Student: The target is a bacterial DUF177 domain-containing protein: MLIQVQMVPEDHPLSISFAIPAVFLNHNLQSAVVDMPLLFEHPIKCDVKLRKVFDDIFVQAKITGSTCPQCDRCLMPFDFDISQETQFTCQPIVGNHEVDEDEDLYYFQGLELDLAPILREIVLLGLPMQYICDQACQGLCSDCGEKLDQVGTCGQCQKNTIFPQKTLRV

The starting design is a 73-residue minibinder: MLSDKERKRRIEAKKYFKELKSEVKKLIRKGKIFSNPEALKKEIYKNYDGAKEFEFDGLFNRLLDRFLRRFVR

The predicted pose of the binder on its target:
């Protein structure tokens, strides 16, 4: 999303809504050697508010969408919704390029600001490192690889079967 | 049910992941480009004193590798 810097107001926020294409989000997430399902099957919606203070552009963003990861316990694909709110500042590069340690400060050159690479970074950093489809998920059987039920029993191998207690429900 | 040790371990792991994400963000914003996850990992560990890799199992290392692959080129 290219923003013309001179169009960003100083006295009130400019509100815009746009989508980040799935192909852009998936860039370099998929190995060329492995044909794997894409993490993003849909564009991610971004609702942003921009306000300029001196030469700096202050950005407030609300990011919503979904991903299709595989569960790290049972390997089944599932839907994982994204809802993130973030704030950051974009500062123009003038003269020597010095990088501030402030994590919420980004840089741009010229009179155009592209928000898409910045928002992609924020989305990817905000994703969990471990995906779990359900908190009750017990994963896979260590002997045969089949999915365990919600109590940890493997129907294929019947390991972790609670010993028969035929009178429990009488 | 989760034991107290497992709950504490999960809290500590979440804190470590948060700090790791912060270090990755710093390197990307400096414009450093990494061709593989191991190069990125080595650079993170230069600036991050929390070298707790011996406290995490192989699952953590696989999750870390997958996470770092998001940011290599």
């Amino acid at each position: 999303m290219l923003i013309q810097v001179q169009m960003v107001p100083e006295d009130h926020p400019l509100s815009i809504s746009f989508a980040i294409p799935a192909v852009f989000l998936n860039h370099n997430l998929q190995s060329a050697v492995v044909d794997m399902p894409l993490l993003f099957e849909h564009p991610i919606k971004c609702d942003v508010k921009l306000r300029k203070v001196f030469d700096d552009i202050f950005v407030q963003a609300k990011i919503t969408g979904s991903t299709c990861p595989q569960c790290d316990r049972c390997l089944m694909p599932f839907d994982f919704d994204i809802s993130q709110e973030t704030q950051f500042t974009c500062q123009p590069i003038v003269g020597n390029h010095e990088v501030d340690e402030d994590e919420d400060l980004y840089y741009f050159q010229g009179l155009e600001l592209d928000l898409a690479p910045i928002l992609r970074e924020i989305v990817l950093l905000g994703l969990p490192m471990q995906y779990i489809c359900d908190q009750a998920c017990q994963g896979l059987c260590s002997d045969c690889g089949e999915k365990l039920d919600q109590v940890g029993t493997c129907g294929q191998c019947q390991k972790n079967t609670i010993f028969p207690q035929k009178t429990l429900r009488v | 049910m989760l034991s107290d040790k497992e709950r504490k371990r999960r809290i500590e792991a979440k804190k470590y992941f948060k700090e790791l994400k912060s270090e990755v963000k710093k390197l990307i914003r400096k414009g450093k480009i990494f061709s593989n996850p191991e190069a990125l990992k080595k650079e993170i560990y230069k600036n991050y004193d929390g070298a707790k890799e011996f406290e995490f199992d192989g699952l953590f290392n696989r999750l870390l590798d997958r996470f770092l692959r998001r940011f290599v080129r």

How does it sit?

Tutor: Every structure and outcome here is a prediction from a modeled interface, not a measurement. The binder uses mainly helices 1 and 4. Its F17, L64 and F67 surround target M129, while its F71 lies against target L124 and L125. Binder S22, K25 and R29 hydrogen-bond to the target's acidic loop around E103.

Student: What happens in the first trial, where F17L and F71Y alter two of those hydrophobic contacts?

Tutor: The predicted effect is negative, with no reliable placement. Losing a ring or adding a hydroxyl may suit this greasy patch poorly.

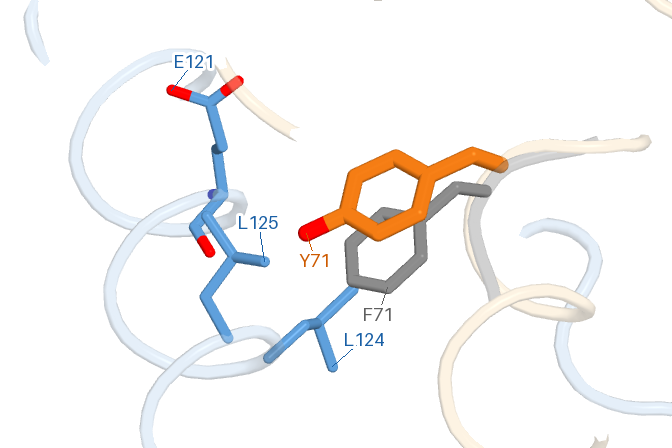
F71Y beside target E121, L124 and L125, with the old side chain gray, the new one orange and target residues blue. Only one of the repeated predictions is pictured each time, with dashes for its possible hydrogen bonds; the text goes by what most predictions agree on, which may be fewer bonds.

Student: And R10E with A13D, in helix 1? Binder R10 lies near target R73, while A13 has no steady partner.

Tutor: The pair outperforms the start in silico and becomes the current lead. Neither new residue makes a lasting contact, and binder V24 leaves target L125. Relief of repulsion between positive charges is a plausible reason.

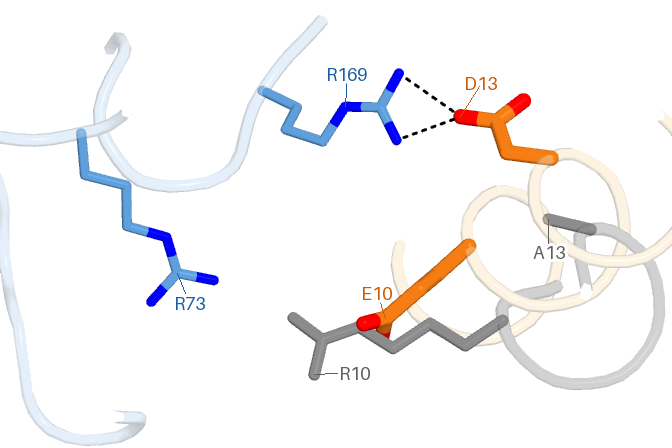
R10E and A13D with target R73 and R169.

Student: What about F17S, R66A and F71V? Besides the two rings, this replaces an arginine bonded to target D72 and the M129 backbone.

Tutor: It is far inferior to the current lead by the score. Its docking is uncertain, probably because small side chains give up both hydrophobic surface and a salt bridge.

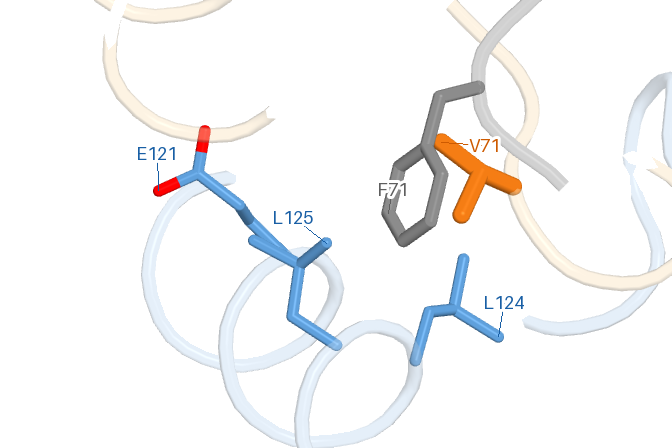
F71V beside target E121, L124 and L125.

Student: Next come R29K, F67V and R73T. R29 bonds to the backbone of target E103 and L105, F67 touches target M129, and binder R73 has no steady contact.

Tutor: The predicted effect is strongly negative, with no trustworthy complex. Lysine may not reproduce arginine's hydrogen bonds, and valine reaches less far than phenylalanine, but their effects cannot be separated.

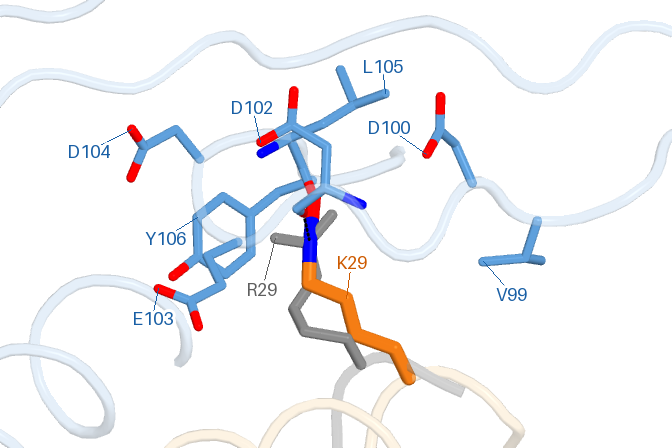
R29K near target E103, L105 and Y106.

Student: How about F17Y with R70L? F17 rests on target M129; R70 touches target L29 and bonds to the L124 and P128 backbones.

Tutor: This is predicted to be helpful, and both replacements join the current lead. Y17 keeps target M129, adds P128 and hydrogen-bonds to the L127 backbone. L70 nestles against target E121, L124 and L125. The binder shifts, bringing its L59 onto target M129 and Q130 and its R62 into a salt bridge with target D72, though its K21 and K25 lose some contacts. Tyrosine plausibly satisfies exposed backbone while leucine suits the hydrophobic helix face; neither earns sole credit.

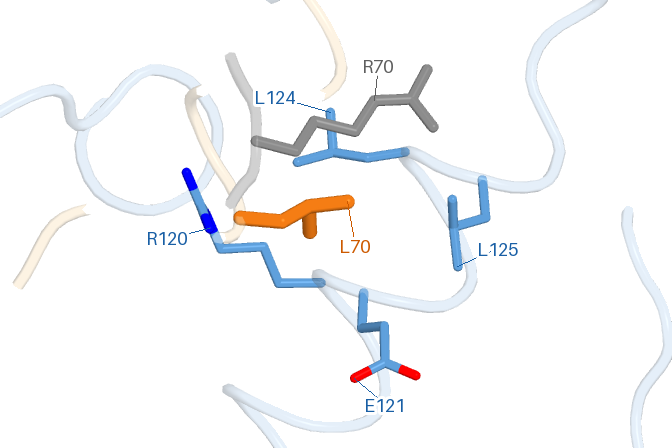
R70L beside target R120, E121, L124 and L125.

Student: Then D13Y and R69S? Binder D13 now touches target M129, and R69 contacts target N26, M36 and R120.

Tutor: The variant greatly underperforms the current lead in silico and cannot be placed reliably. Tyrosine might crowd target M129, or serine might be too short to fill arginine's space.

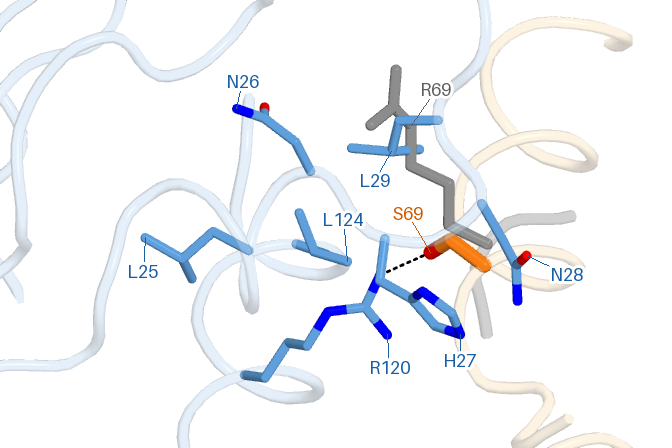
R69S near target N26, N28, R120 and L124.

Student: What of R66W with R69M, both in helix 4? R66 now hydrogen-bonds to the backbone of target L127 and P128, and R69 to that of target N26.

Tutor: Together they are predicted to be very harmful, leaving the arrangement unresolved. Losing the arginines' side-chain hydrogen bonds or adding tryptophan's bulk could be responsible.

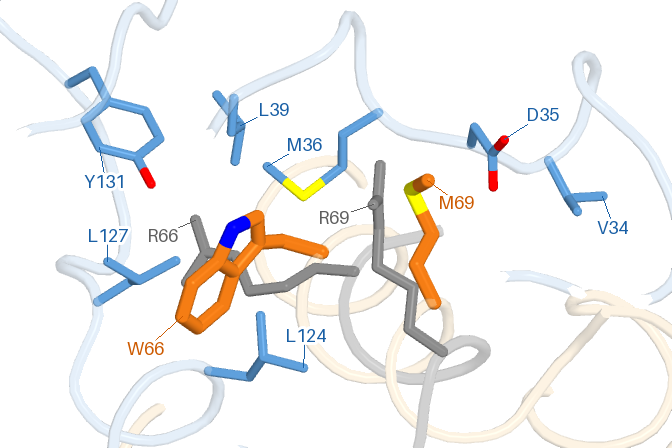
R66W and R69M near target M36, L124, L127 and Y131.

Student: And E10I with K21R? E10 has no stable partner, while K21 leans on target L125 and bonds to its backbone.

Tutor: By the score, this is far inferior. No dependable structure explains why, although arginine's broader tip may not fit where lysine does.

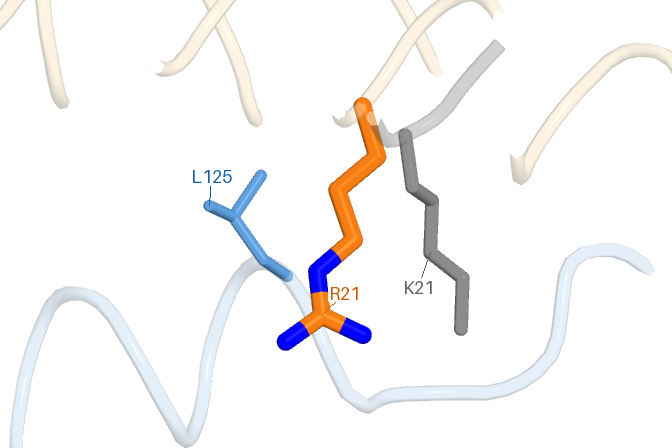
K21R beside target L125.

Student: Suppose K21M alters that same contact, and L59D replaces the leucine against target M129 and Q130?

Tutor: The predicted effect is negative. M21 only grazes target M129, and D59 finds no steady partner. The binder shifts, gaining some contacts but losing its Y17 hydrogen bond and R62 salt bridge. Methionine cannot donate lysine's hydrogen bond, and aspartate likely suits a hydrophobic neighbor poorly.

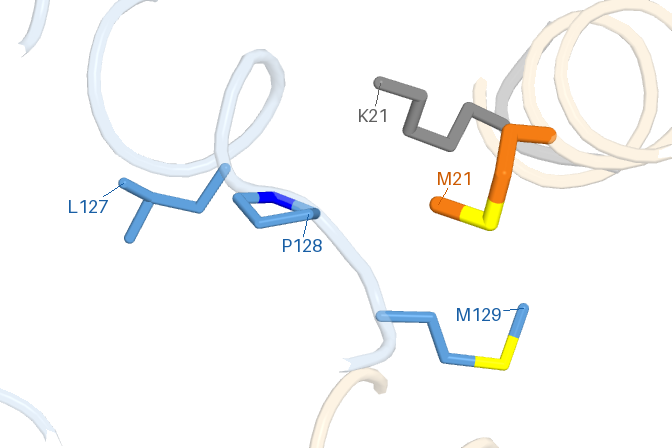
K21M near target L127, P128 and M129.

Student: What about R29F, F54V and V72A? R29 now engages target Y106 and E121, F54 in helix 3 touches target M129, and V72 in the tail meets target N28.

Tutor: They underperform badly in silico, without a credible docked arrangement. Losing the salt bridge to target E121, or some cover over M129, may contribute.

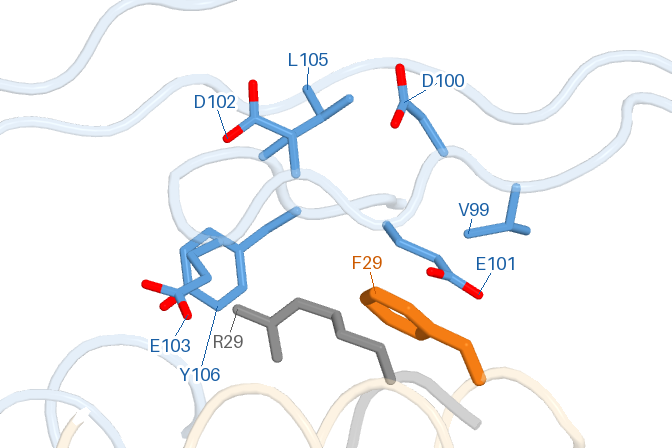
R29F near target V99, E103 and Y106.

Student: How do E6D, S22N and R66F fare? E6 lacks a steady contact, S22 bonds to target E103, and R66 holds the target backbone at L127 and P128.

Tutor: Their predicted effect is strongly negative, and the binder's position is uncertain. Phenylalanine cannot supply arginine's hydrogen bonds, though asparagine could also disturb the bond to target E103.

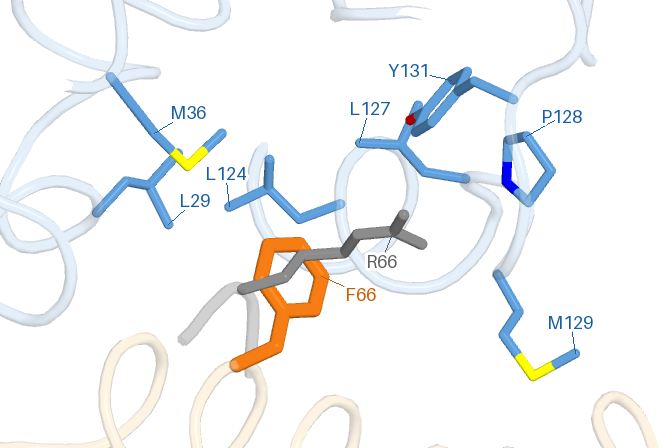
R66F near target L124, L127, P128 and M129.

Student: And R66E at that backbone site, with L70N where leucine meets target E121, L124 and L125?

Tutor: The pair is predicted to be very harmful, and no clear complex emerges. Glutamate probably pairs poorly with backbone carbonyls, while asparagine puts a polar group against the target's leucines.

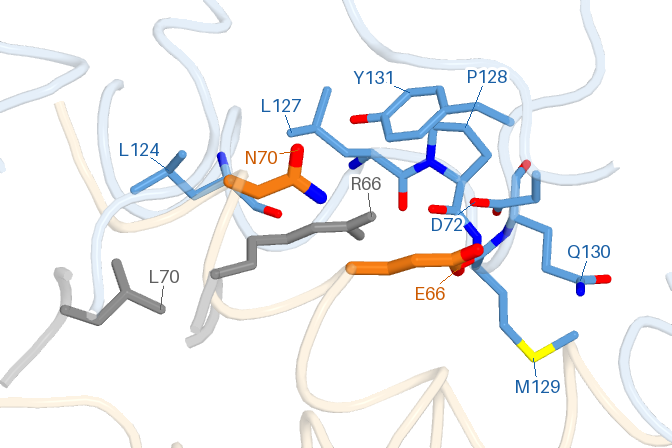
R66E and L70N with target D72, L124, L127 and P128.

Student: What if L70V changes that leucine instead, alongside E10D at a position without steady contact?

Tutor: That is far inferior by the score, with no settled placement. Valine is shorter and less favorable in helices, which may matter, but E10D cannot be excluded.

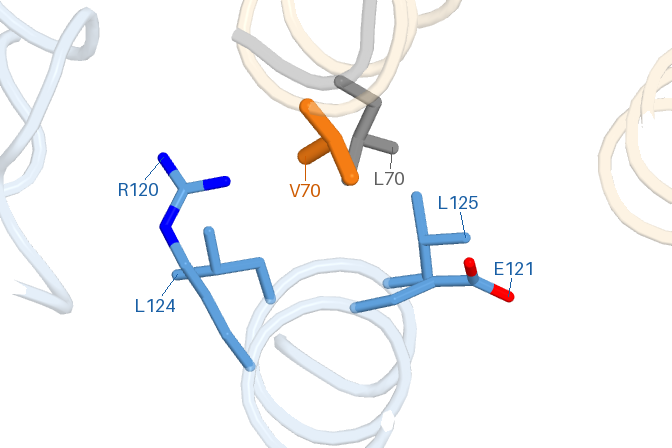
L70V beside target E121, L124 and L125.

Student: Then E10Y with R66F, changing the unpartnered glutamate and the backbone-bonding arginine?

Tutor: This greatly underperforms in silico, and its contacts cannot be trusted. Every R66 replacement accompanies a large loss, suggesting its hydrogen bonds matter, although none is tried alone.

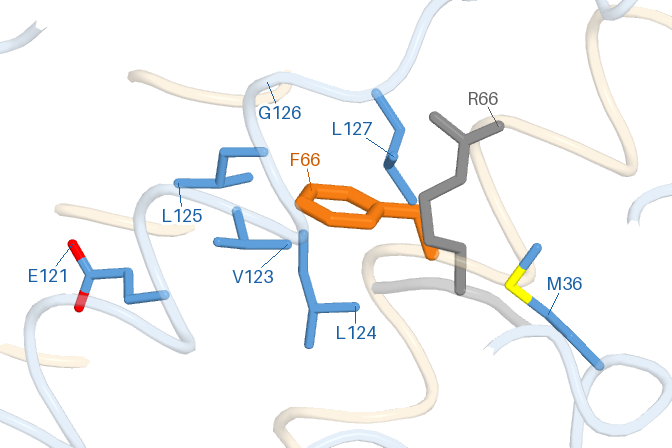
R66F near target M36, L124, L125 and L127.

Student: What about M1G, R69M and V72A? M1 has no steady partner, R69 contacts target N26, M36 and R120, and V72 touches target N28.

Tutor: The predicted effect is positive, making this the current lead. G1 and A72 make no lasting contacts. M69 settles against target N26, L29 and L124, and its backbone bonds to target N28 and R120. Methionine plausibly extends the hydrophobic interface, though no replacement is isolated. This also suggests that the earlier losses involving R69M and V72A owe more to their companions.

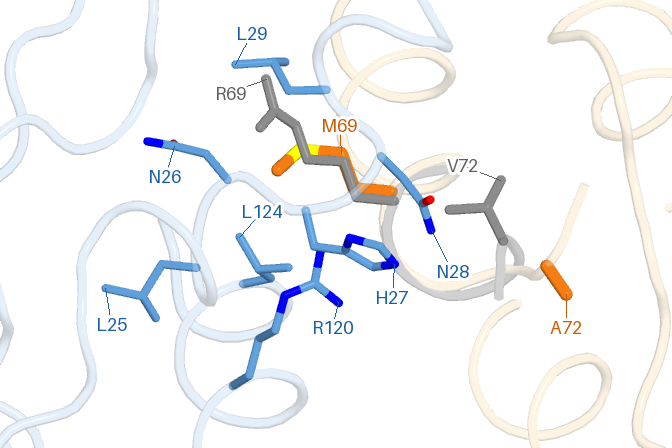
R69M and V72A near target N26, N28, L29, R120 and L124.

Student: Which design is best overall?

Tutor: That one, which is far superior to the start by the score and has a confidently predicted interface. It carries M1G, R10E, A13D, F17Y, R69M, R70L and V72A: GLSDKERKREIEDKKYYKELKSEVKKLIRKGKIFSNPEALKKEIYKNYDGAKEFEFDGLFNRLLDRFLMLFAR

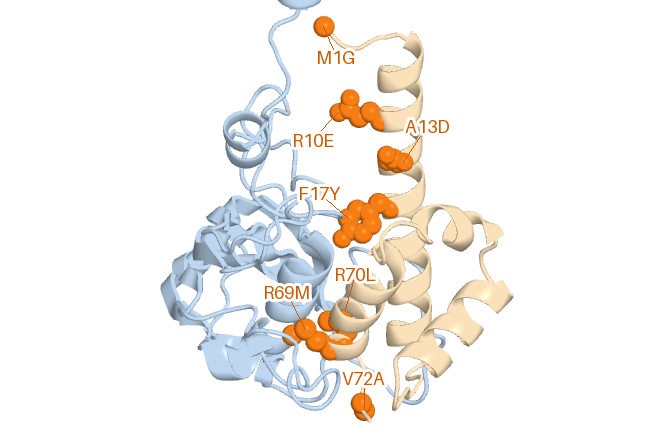
The final complex, with the target pale blue, the binder pale orange and side chains that differ from the start as orange spheres.

Student: So what does this target want from a binder?

Tutor: The predictions favor hydrophobic cover with well-placed hydrogen-bond donors. Binder Y17, F54, L59 and L63 surround target M129, while binder F67, M69 and L70 cover the patch around target L124 and L125. Tyrosine at 17, lysine at 21 and arginine at 66 bond to the neighboring target backbone. Around them, binder S22, K25, R29 and R62 engage the target's acidic residues E103, E121 and D72.

The predictions disfavor replacing binder R66, K21 or R29, even with a similar residue, and shrinking the central hydrophobic side chains. Positive charge at binder position 10 may also be worth avoiding. Since every trial combines replacements, each of these single-position preferences remains an inference.